Substitutions in an antibody Fv against an HTH cro/C1-type domain-containing protein

The target is an HTH cro/C1-type domain-containing protein from Pseudomonadota, possibly a single domain of it: MDMRKLVGENFKRIRLSKGLTQEEFSALSGFSQQYISGLEGGRRNPTVVTLYELATALGISHLDLLRPTAGRGR

The starting Fv, with its heavy chain (HC) and light chain (LC) each numbered sequentially: VH: QVQLVQSGAEVKKPGASVKVSCKASGYTFTLGYMHWVRQAPGQGLEWMGRILVGLGDTKYAPRLQDRVTMTRDTSTSTVYMELSSLRSEDTAVYYCARVDVDRMIIYWGQGTTVTVSS VL: DVVMTQSPLSLPVTLGQPASISCKSSQSLQATDGINLVHWFQQRPGQSPRRLIYKASIRASGVPDRFSGSGSGTDFTLKISRVEAEDVGVYYCMQGIQAPFTFGQGTRLEIK

Computed backbone of the complex, before any changes:
């Protein structure tokens, strides 16, 4: 399992479920839109602290970004 | 029920500082952002900045970043905005505000009037 | 910074008549997925602001259907189909595409 893809897919799913564009999230959080795009594409490897920051900015637990998605939409 | 309760009105002299509090209830305080917005008399709204409450990370409007500080106390569920080196043009009503992205609602404090007079 | 320009700044309206407020931005507010990051706020006399419309056209919860928003890119409009006495106040547009978030100057709606 590629953990970067797991996190990226979870982040994108949750961001979309909250009705947030990448630009809207970027403006609120301070993460660049390019960083978010790369994260969602599984090309960023966030630190544990960065993972917590991303989740907190979405208003969720960082555990939700780590939740397995193997064929299940959560 | 989300509620934001701000500290009372303040009168200050030029050059002083003011620290306004915003006590939050009715939601998980450490998730998300608290914004500060001010409104000078007869003027429109000005975004001052925001704090990511769980981590204390801040972003300020460039016009104010040298004079504004936002902090929080998680034990009292309270966010603070401090503005230093006050000028007469800082006379305004100061609001804290929280965006609820799940309901797409903004909750506002009642406002705190800060008057800067010589 | 993104400059938001409202017109008119003062809008006297007869009860029951329509009202229209324009907001123009100094740069496009359209995100890459096509969503326009413009929000409309109402501030009634003596009250905190409240959001009426978000993302150009979506009414916030509890907002009457006489309020509608439209536009894209740099040009946006808030419309009230039939003005009621409770609609008195100041209306602001705001861009949410980049910090610092910026507001229009406000449009004061009054019953004449």
């Amino acid at each position: 399992m590629d953990m970067r893809k797991l996190v990226g897919e979870n982040f994108k799913r949750i961001r979309l479920s909250k009705g947030l564009t990448q630009e809207e999230f970027s403006a609120l959080s301070g993460f660049s839109q390019q960083y978010i795009s790369g994260l969602e594409g599984g090309r960023r490897n966030p630190t544990v602290v960065t993972l917590y920051e991303l989740a907190t900015a979405l208003g969720i637990s960082h555990l939700d970004l780590l939740r397995p998605t193997a064929g299940r939409g959560r | 029920q989300v509620q934001l309760v701000q500290s009372g009105a303040e009168v200050k002299k030029p050059g002083a500082s003011v620290k306004v509090s915003c006590k939050a209830s009715g939601y998980t305080f450490t998730l998300g952002y608290m914004h500060w917005v001010r409104q000078a008399p007869g003027q429109g709204l000005e975004w001052m900045g925001r704090i990511l409450v769980g981590l204390g990370d801040t972003k300020y409007a460039p016009r104010l970043q040298d004079r504004v500080t936002m902090t929080r106390d998680t034990s009292t569920s309270t966010v603070y905005m401090e503005l230093s080196s006050l000028r007469s043009e800082d006379t305004a009503v100061y609001y804290c505000a929280r965006v609820d992205v799940d309901r797409m609602i903004i909750y506002w404090g009642q406002g705190t009037t800060v008057t800067v007079s010589s | 910074d993104v400059v938001m320009t409202q017109s008119p700044l003062s809008l006297p309206v007869t009860l029951g008549q329509p009202a229209s407020i324009s907001c123009k931005s100094s740069q496009s507010l359209q995100a890459t997925d096509g969503i326009n990051l413009v929000h409309w706020f109402q501030q009634r006399p003596g009250q905190s602001p409240r959001r009426l419309i978000y993302k150009a056209s979506i009414r916030a919860s509890g907002v009457p259907d006489r309020f509608s928003g439209s536009g894209s890119g740099t040009d946006f409009t808030l419309k009230i189909s039939r003005v009621e006495a409770e609609d008195v106040g100041v209306y602001y547009c705001m861009q949410g595409i980049q910090a610092p978030f910026t507001f229009g100057q406000g449009t004061r709606l009054e019953i004449k």

All structures and binding effects described here are computed predictions, not laboratory measurements.

Round 1 combines HC D102T with LC I35T. In the starting design, HC Asp102 in CDR-H3 forms a salt bridge with target Lys18, and LC Ile35 in CDR-L1 rests against target Thr21. Predicted binding is improved, and the variant becomes the running best. HC Thr102 has no persistent target contact, while LC Thr35 stays against Thr21. The salt bridge thus appears dispensable, but the contacts do not explain the gain, and neither substitution can be credited alone.

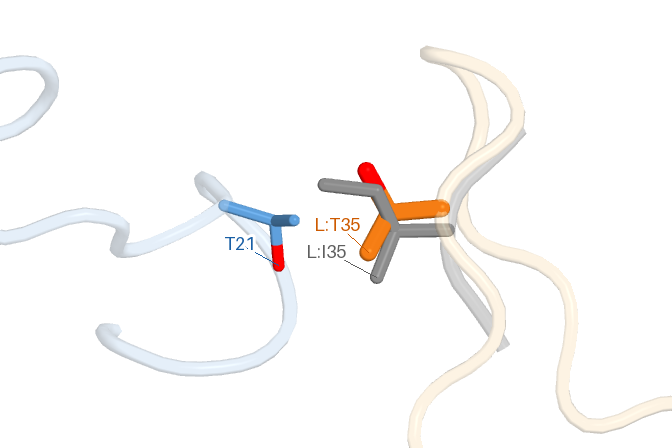
LC I35T beside target Thr21, with the old side chain in gray, the new one in orange and the target in blue. The close-ups each come from a single predicted structure, whose polar contacts are dashed; a bond that most other predictions lack is treated as absent in the text.

Round 2 tests LC A31N/A99L. LC Ala31 in CDR-L1 lies against target Thr21 and Glu23, and LC Ala99 in CDR-L3 grazes target Ala27. Predicted affinity falls sharply, and the pair is dropped. The variant cannot be placed reliably on the target, so its contacts are unknown. Both side chains grow, which makes crowding at either site a possible cause.

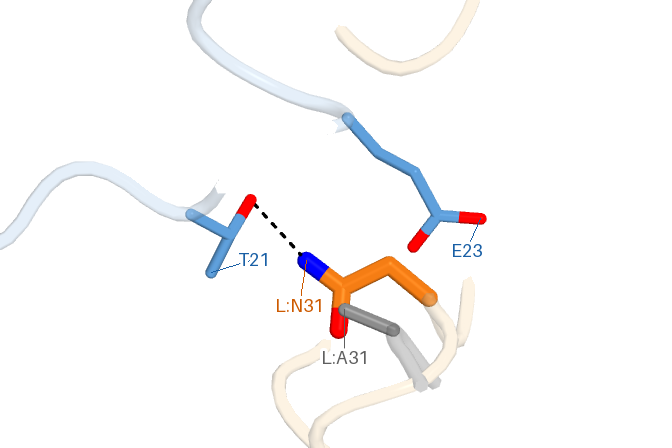
LC A31N with target Thr21 and Glu23.

In round 3, LC T35N/A99W replaces the threonine that touches target Thr21 and the alanine at the edge of target Ala27. The pair is predicted to destabilize the complex severely and is not kept. Again no dependable binding geometry emerges. The bulky indole may not fit beside the helix bearing Ala27, although the asparagine could also be responsible.

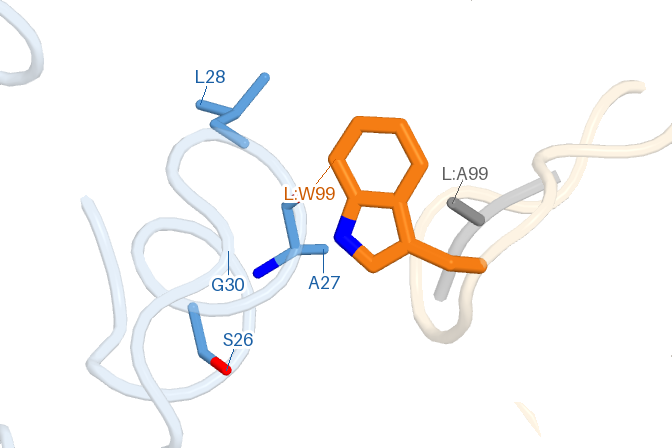
LC A99W with target Ser26, Ala27, Leu28 and Gly30.

Round 4 pairs HC M104R with LC A99L. HC Met104 in CDR-H3 only brushes target Lys18, as LC Ala99 does target Ala27. Predicted binding is essentially unchanged, and the running best stands. HC Arg104 makes no lasting contact, whereas LC Leu99 settles against Ala27. Leucine can therefore be accommodated here, which suggests that LC A31N was the more damaging part of round 2, though it has not been tested alone.

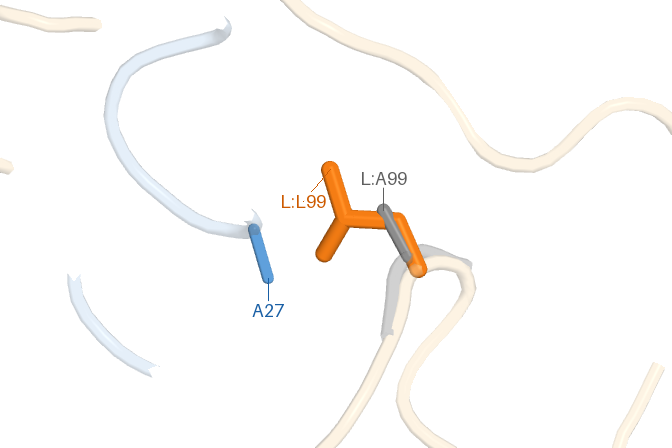
LC A99L next to target Ala27.

Round 5 introduces HC G32D/R50L. HC Gly32 in CDR-H1 is in marginal contact with target Thr56 and Gly59, and HC Arg50 in CDR-H2 donates a hydrogen bond to the backbone of target Leu28. Predicted affinity stays about level, so neither substitution is adopted. HC Asp32 does not engage the target, and HC Leu50 trades the hydrogen bond for nonpolar contact with Leu28. Elsewhere, HC Tyr33 and HC Lys59 gain hydrogen bonds to the backbone of target Ala57 and Ala27, respectively, and LC Ile97 meets target Glu23. These additions may offset the lost bond.

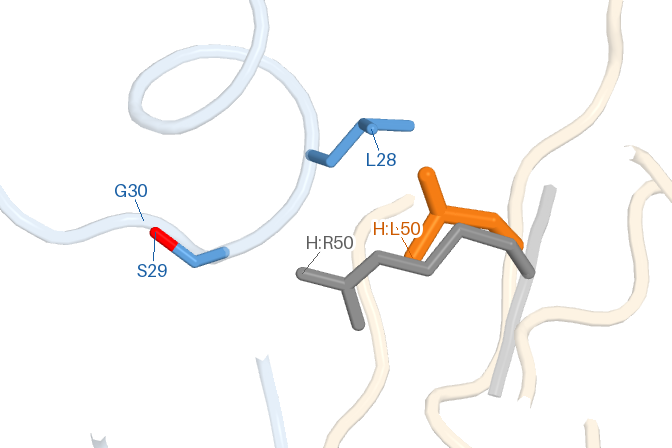
HC R50L with target Leu28, Ser29 and Gly30.

Round 6 makes the single substitution HC V101Y in CDR-H3, where the valine touches target Lys18. Predicted affinity rises, and the tyrosine is carried forward. HC Tyr101 keeps the Lys18 contact and also reaches target Leu20 and Leu28. Its long aromatic side chain probably covers a hydrophobic patch that valine is too short to reach, shielding the leucines from water.

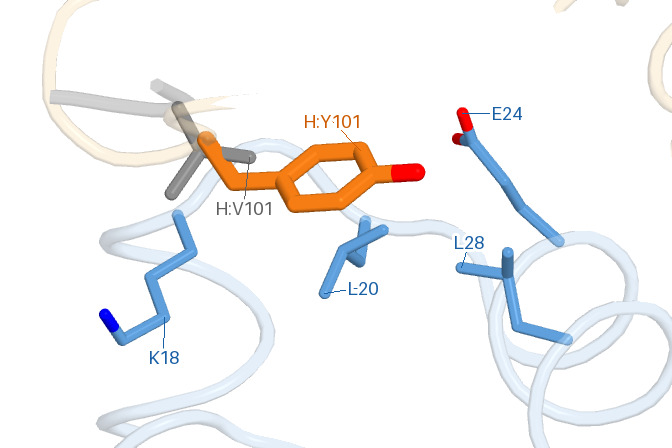
HC V101Y among target Lys18, Leu20, Glu24 and Leu28.

Round 7 examines LC I58N, at a CDR-L2 position with no persistent target contact. The substitution leaves predicted binding about the same and is not retained. LC Asn58 also stays clear of the target, which probably explains why exchanging a nonpolar side chain for a polar one matters little.

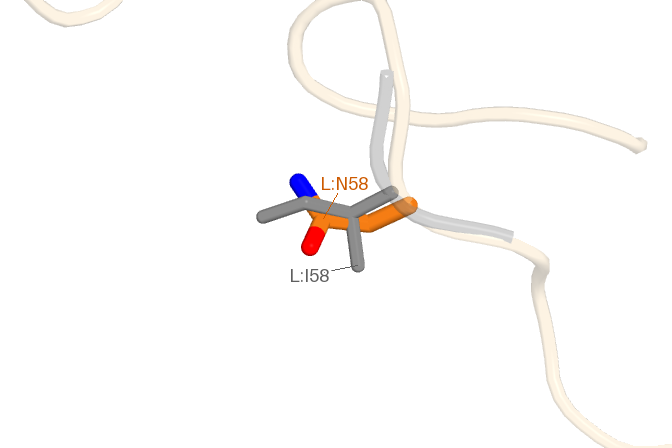
LC I58N, with no target residue near enough to be drawn.

Round 8 alters CDR-H1 with HC Y33I/H35L. HC Tyr33 lies against target Leu28 and Ala57 and hydrogen-bonds to the Leu28 backbone, while HC His35 just reaches Leu28. Predicted binding is greatly reduced, and the running best is kept. HC Ile33 retains only the nonpolar contact with Leu28, and HC Leu35 has no stable partner on the target. HC Leu52 also loses target Thr56, although HC Arg50 gains a hydrogen bond to the backbone of target Ser29. Isoleucine lacks both the reach and the hydroxyl of tyrosine, a plausible cause that cannot be separated from the loss of the histidine.

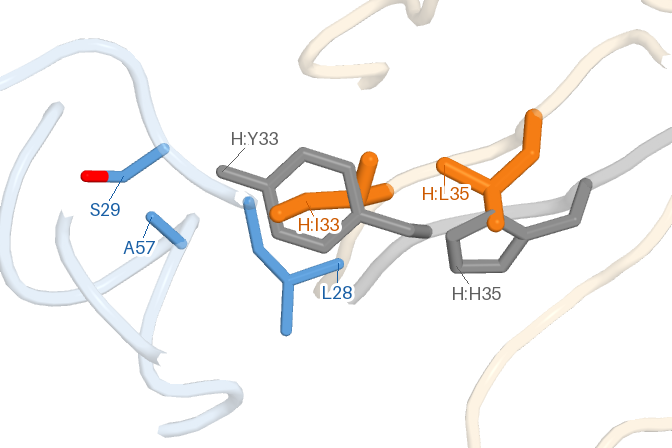
HC Y33I/H35L with target Leu28, Ser29 and Ala57.

Round 9 applies HC Y101L/I106S within CDR-H3. HC Tyr101 contacts target Lys18, Leu20 and Leu28, whereas HC Ile106 has no consistent contact. The result is a steep fall in predicted affinity, and both substitutions are discarded. The model gives no trustworthy arrangement of the complex. Removing the aromatic ring may uncover the leucine patch, and serine at HC position 106 may weaken the internal packing that supports the loop.

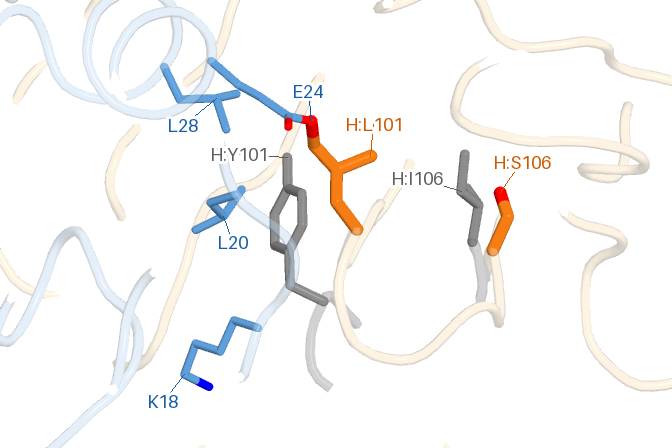
HC Y101L/I106S with target Lys18, Leu20, Glu24 and Leu28.

Round 10 joins HC Y101L to LC F101Y. HC Tyr101 covers target Lys18, Leu20 and Leu28, and LC Phe101 in CDR-L3 sits against target Ala27 and Leu28. Together the substitutions are predicted to destabilize the complex, and they are set aside. HC Leu101 touches Lys18 and Leu20, LC Tyr101 touches Ala27, and HC Tyr33 gains a hydrogen bond to the backbone of target Ala57. Both substituted positions lose Leu28, so poorer burial of that leucine is a likely reason.

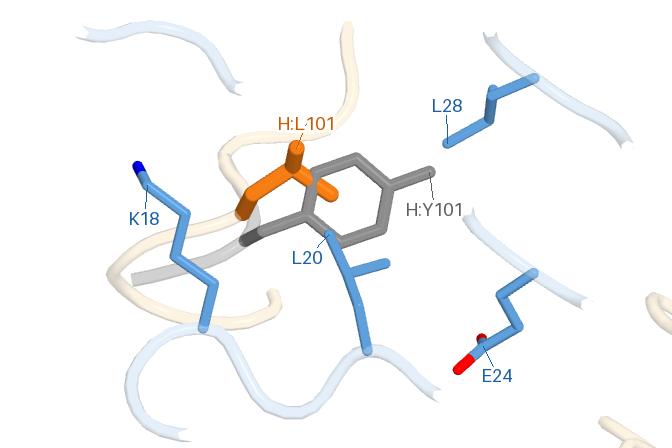
HC Y101L with target Lys18, Leu20, Glu24 and Leu28.

Round 11 tests HC M104N alone, replacing the methionine that skims target Lys18. There is no appreciable shift in predicted affinity, and the running best remains as it is. HC Asn104 forms no lasting target contact. As with arginine in round 4, the light touch of the methionine seems to cost little when lost.

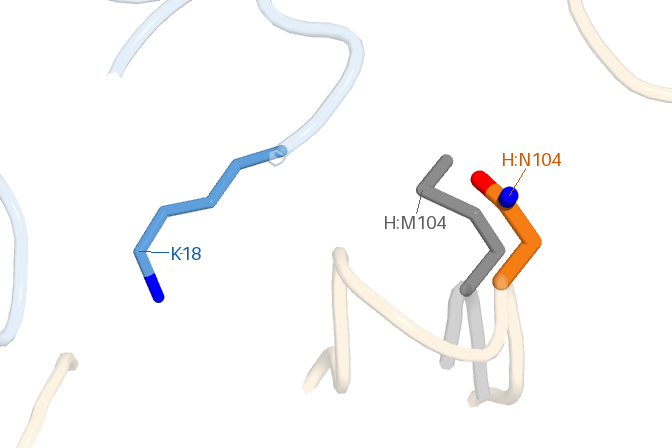
HC M104N near target Lys18.

Round 12 isolates HC Y101L, removing the ring that lies over target Lys18, Leu20 and Leu28. Predicted binding is reduced, so the tyrosine stays. HC Leu101 holds only Leu20, suggesting that hydrophobicity without the reach of the ring is insufficient. This substitution could account for the decline in round 10, while the larger decline in round 9 points to an added cost from HC I106S.

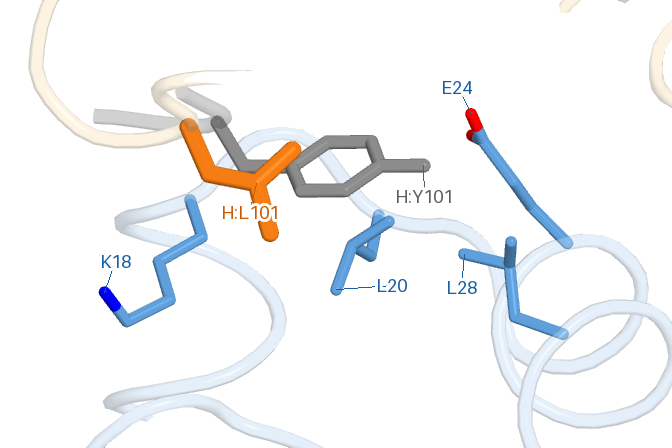
HC Y101L beside target Lys18, Leu20, Glu24 and Leu28.

Round 13 combines HC L52K with LC H39R. HC Leu52 in CDR-H2 rests on target Thr56 and Ala57, and LC His39 in CDR-L1 lightly touches target Glu24. A large destabilization of the complex is predicted, and the pair is rejected. No reliable bound structure is available for reading new contacts. Lysine may bring a charge onto a helix surface better suited to leucine, or arginine may be too long for its site despite the nearby glutamate.

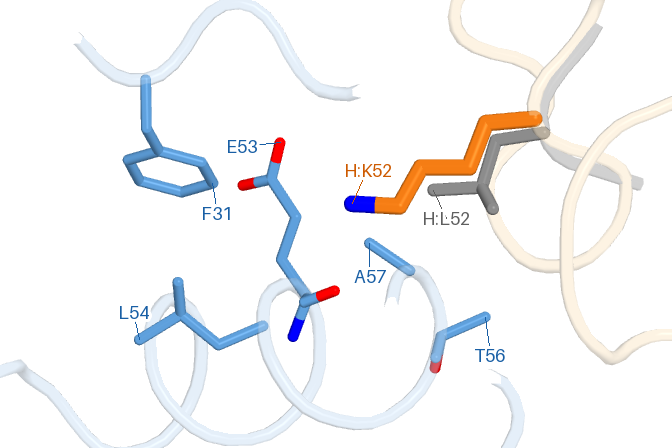
HC L52K, with the variant overlaid on the earlier design's pose, near target Phe31, Glu53, Leu54, Thr56 and Ala57.

Round 14 introduces HC G56A/M104N. HC Gly56 in CDR-H2 has no persistent target contact, and HC Met104 brushes target Lys18. The pair is predicted to stabilize the complex, and both substitutions enter the running best. Neither new residue engages the target, but HC Tyr33 gains a hydrogen bond to the backbone of target Ala57, and HC Tyr101 loses its contact with Lys18. Because HC M104N alone was neutral in round 11, the gain probably depends on HC G56A, by itself or in combination. Alanine restricts the backbone more than glycine and may steady CDR-H2, though the contacts do not establish this.

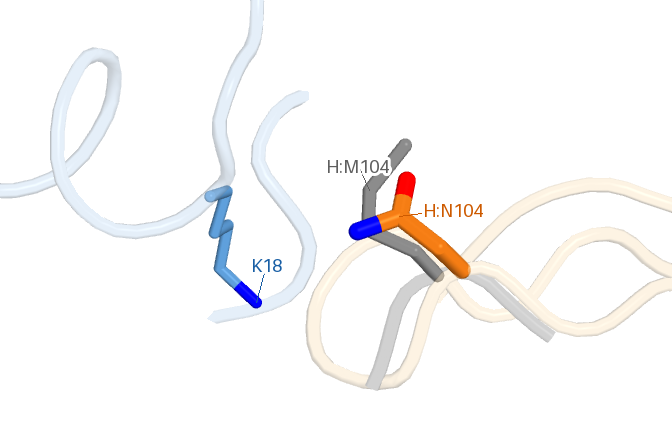
HC M104N with target Lys18.

Round 15 makes the substitution HC R50H, where the arginine hydrogen-bonds to the backbone of target Leu28. Predicted affinity falls, and the arginine is retained. HC His50 keeps that bond and also presses against Leu28. The hydrogen bond from HC Tyr33 moves from the backbone of target Ala57 to that of Leu28, and LC Lys55 gains a salt bridge with target Glu24. The shift at Tyr33 may be unfavorable, but these contacts offer no clear explanation for the decline.

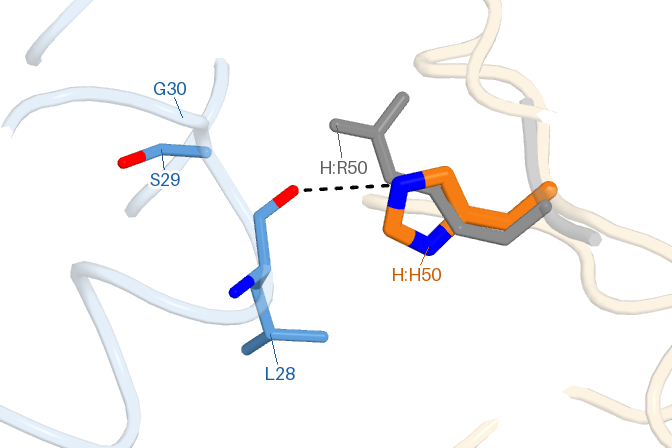
HC R50H with target Leu28, Ser29 and Gly30.

Round 16 pairs HC Y33I with LC L37N. HC Tyr33 now touches target Leu28, Ser29 and Ala57 and bonds to the Ala57 backbone, while LC Leu37 in CDR-L1 lies against target Glu24. Predicted binding is strongly reduced, and the variant is dropped. HC Ile33 reaches only Leu28, and LC Asn37 leaves Glu24 to hydrogen-bond with target Thr21. HC Tyr101 exchanges Leu28 for target Lys18, HC Leu52 loses target Thr56, LC Ala31 loses target Glu23, and LC Lys55 gains packing against target Gly19. The resemblance to round 8 implicates the loss of HC Tyr33, although neither round isolates it.

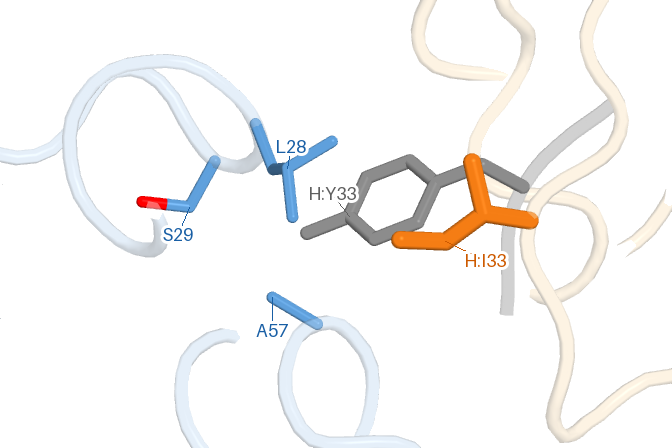
HC Y33I with target Leu28, Ser29 and Ala57.

The overall best design is that of round 14, carrying HC G56A/V101Y/D102T/M104N and LC I35T. Its predicted binding is greatly improved over the start, and its interface is modelled with moderate confidence.

Its sequence is: VH: QVQLVQSGAEVKKPGASVKVSCKASGYTFTLGYMHWVRQAPGQGLEWMGRILVGLADTKYAPRLQDRVTMTRDTSTSTVYMELSSLRSEDTAVYYCARVDYTRNIIYWGQGTTVTVSS VL: DVVMTQSPLSLPVTLGQPASISCKSSQSLQATDGTNLVHWFQQRPGQSPRRLIYKASIRASGVPDRFSGSGSGTDFTLKISRVEAEDVGVYYCMQGIQAPFTFGQGTRLEIK

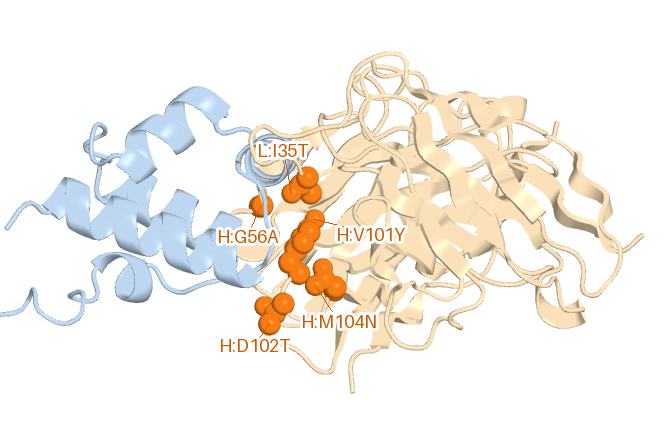
The whole final complex, with the target in pale blue, the binder in pale orange and the side chains that differ from the start as orange spheres.

The predictions favor a binder that surrounds target Leu28 with aromatic side chains and hydrogen-bonds to the nearby backbone. The clearest preference is at HC position 101, where tyrosine spans target Leu20 and Leu28 and outperforms valine and leucine. HC Tyr33 links Leu28, Ser29 and Ala57, and LC Phe101 covers Ala27 and Leu28, though both are tested only in pairs. HC Arg50 bonds to the Leu28 backbone and is preferred to histidine, while leucine is tolerated there alongside HC G32D. On one flank, HC Leu31, Leu52 and Leu55 supply nonpolar contact along the target from Tyr52 to Gly59. On the other, the small LC residues Ala31, Thr32 and Thr35 meet target Thr21 and Glu23, LC Leu37 lies on target Glu24, and LC Lys55 bonds to the backbone of target Gly19.

Alanine is favored at HC position 56, at least together with HC Asn104, and a salt bridge to target Lys18 appears unnecessary. The predictions argue against aliphatic replacements for HC Tyr101 and, less directly, HC Tyr33. With the uncertainty of paired substitutions, they also discourage asparagine at LC position 31, tryptophan at LC position 99, serine at HC position 106, and positively charged side chains at HC position 52 or LC position 39.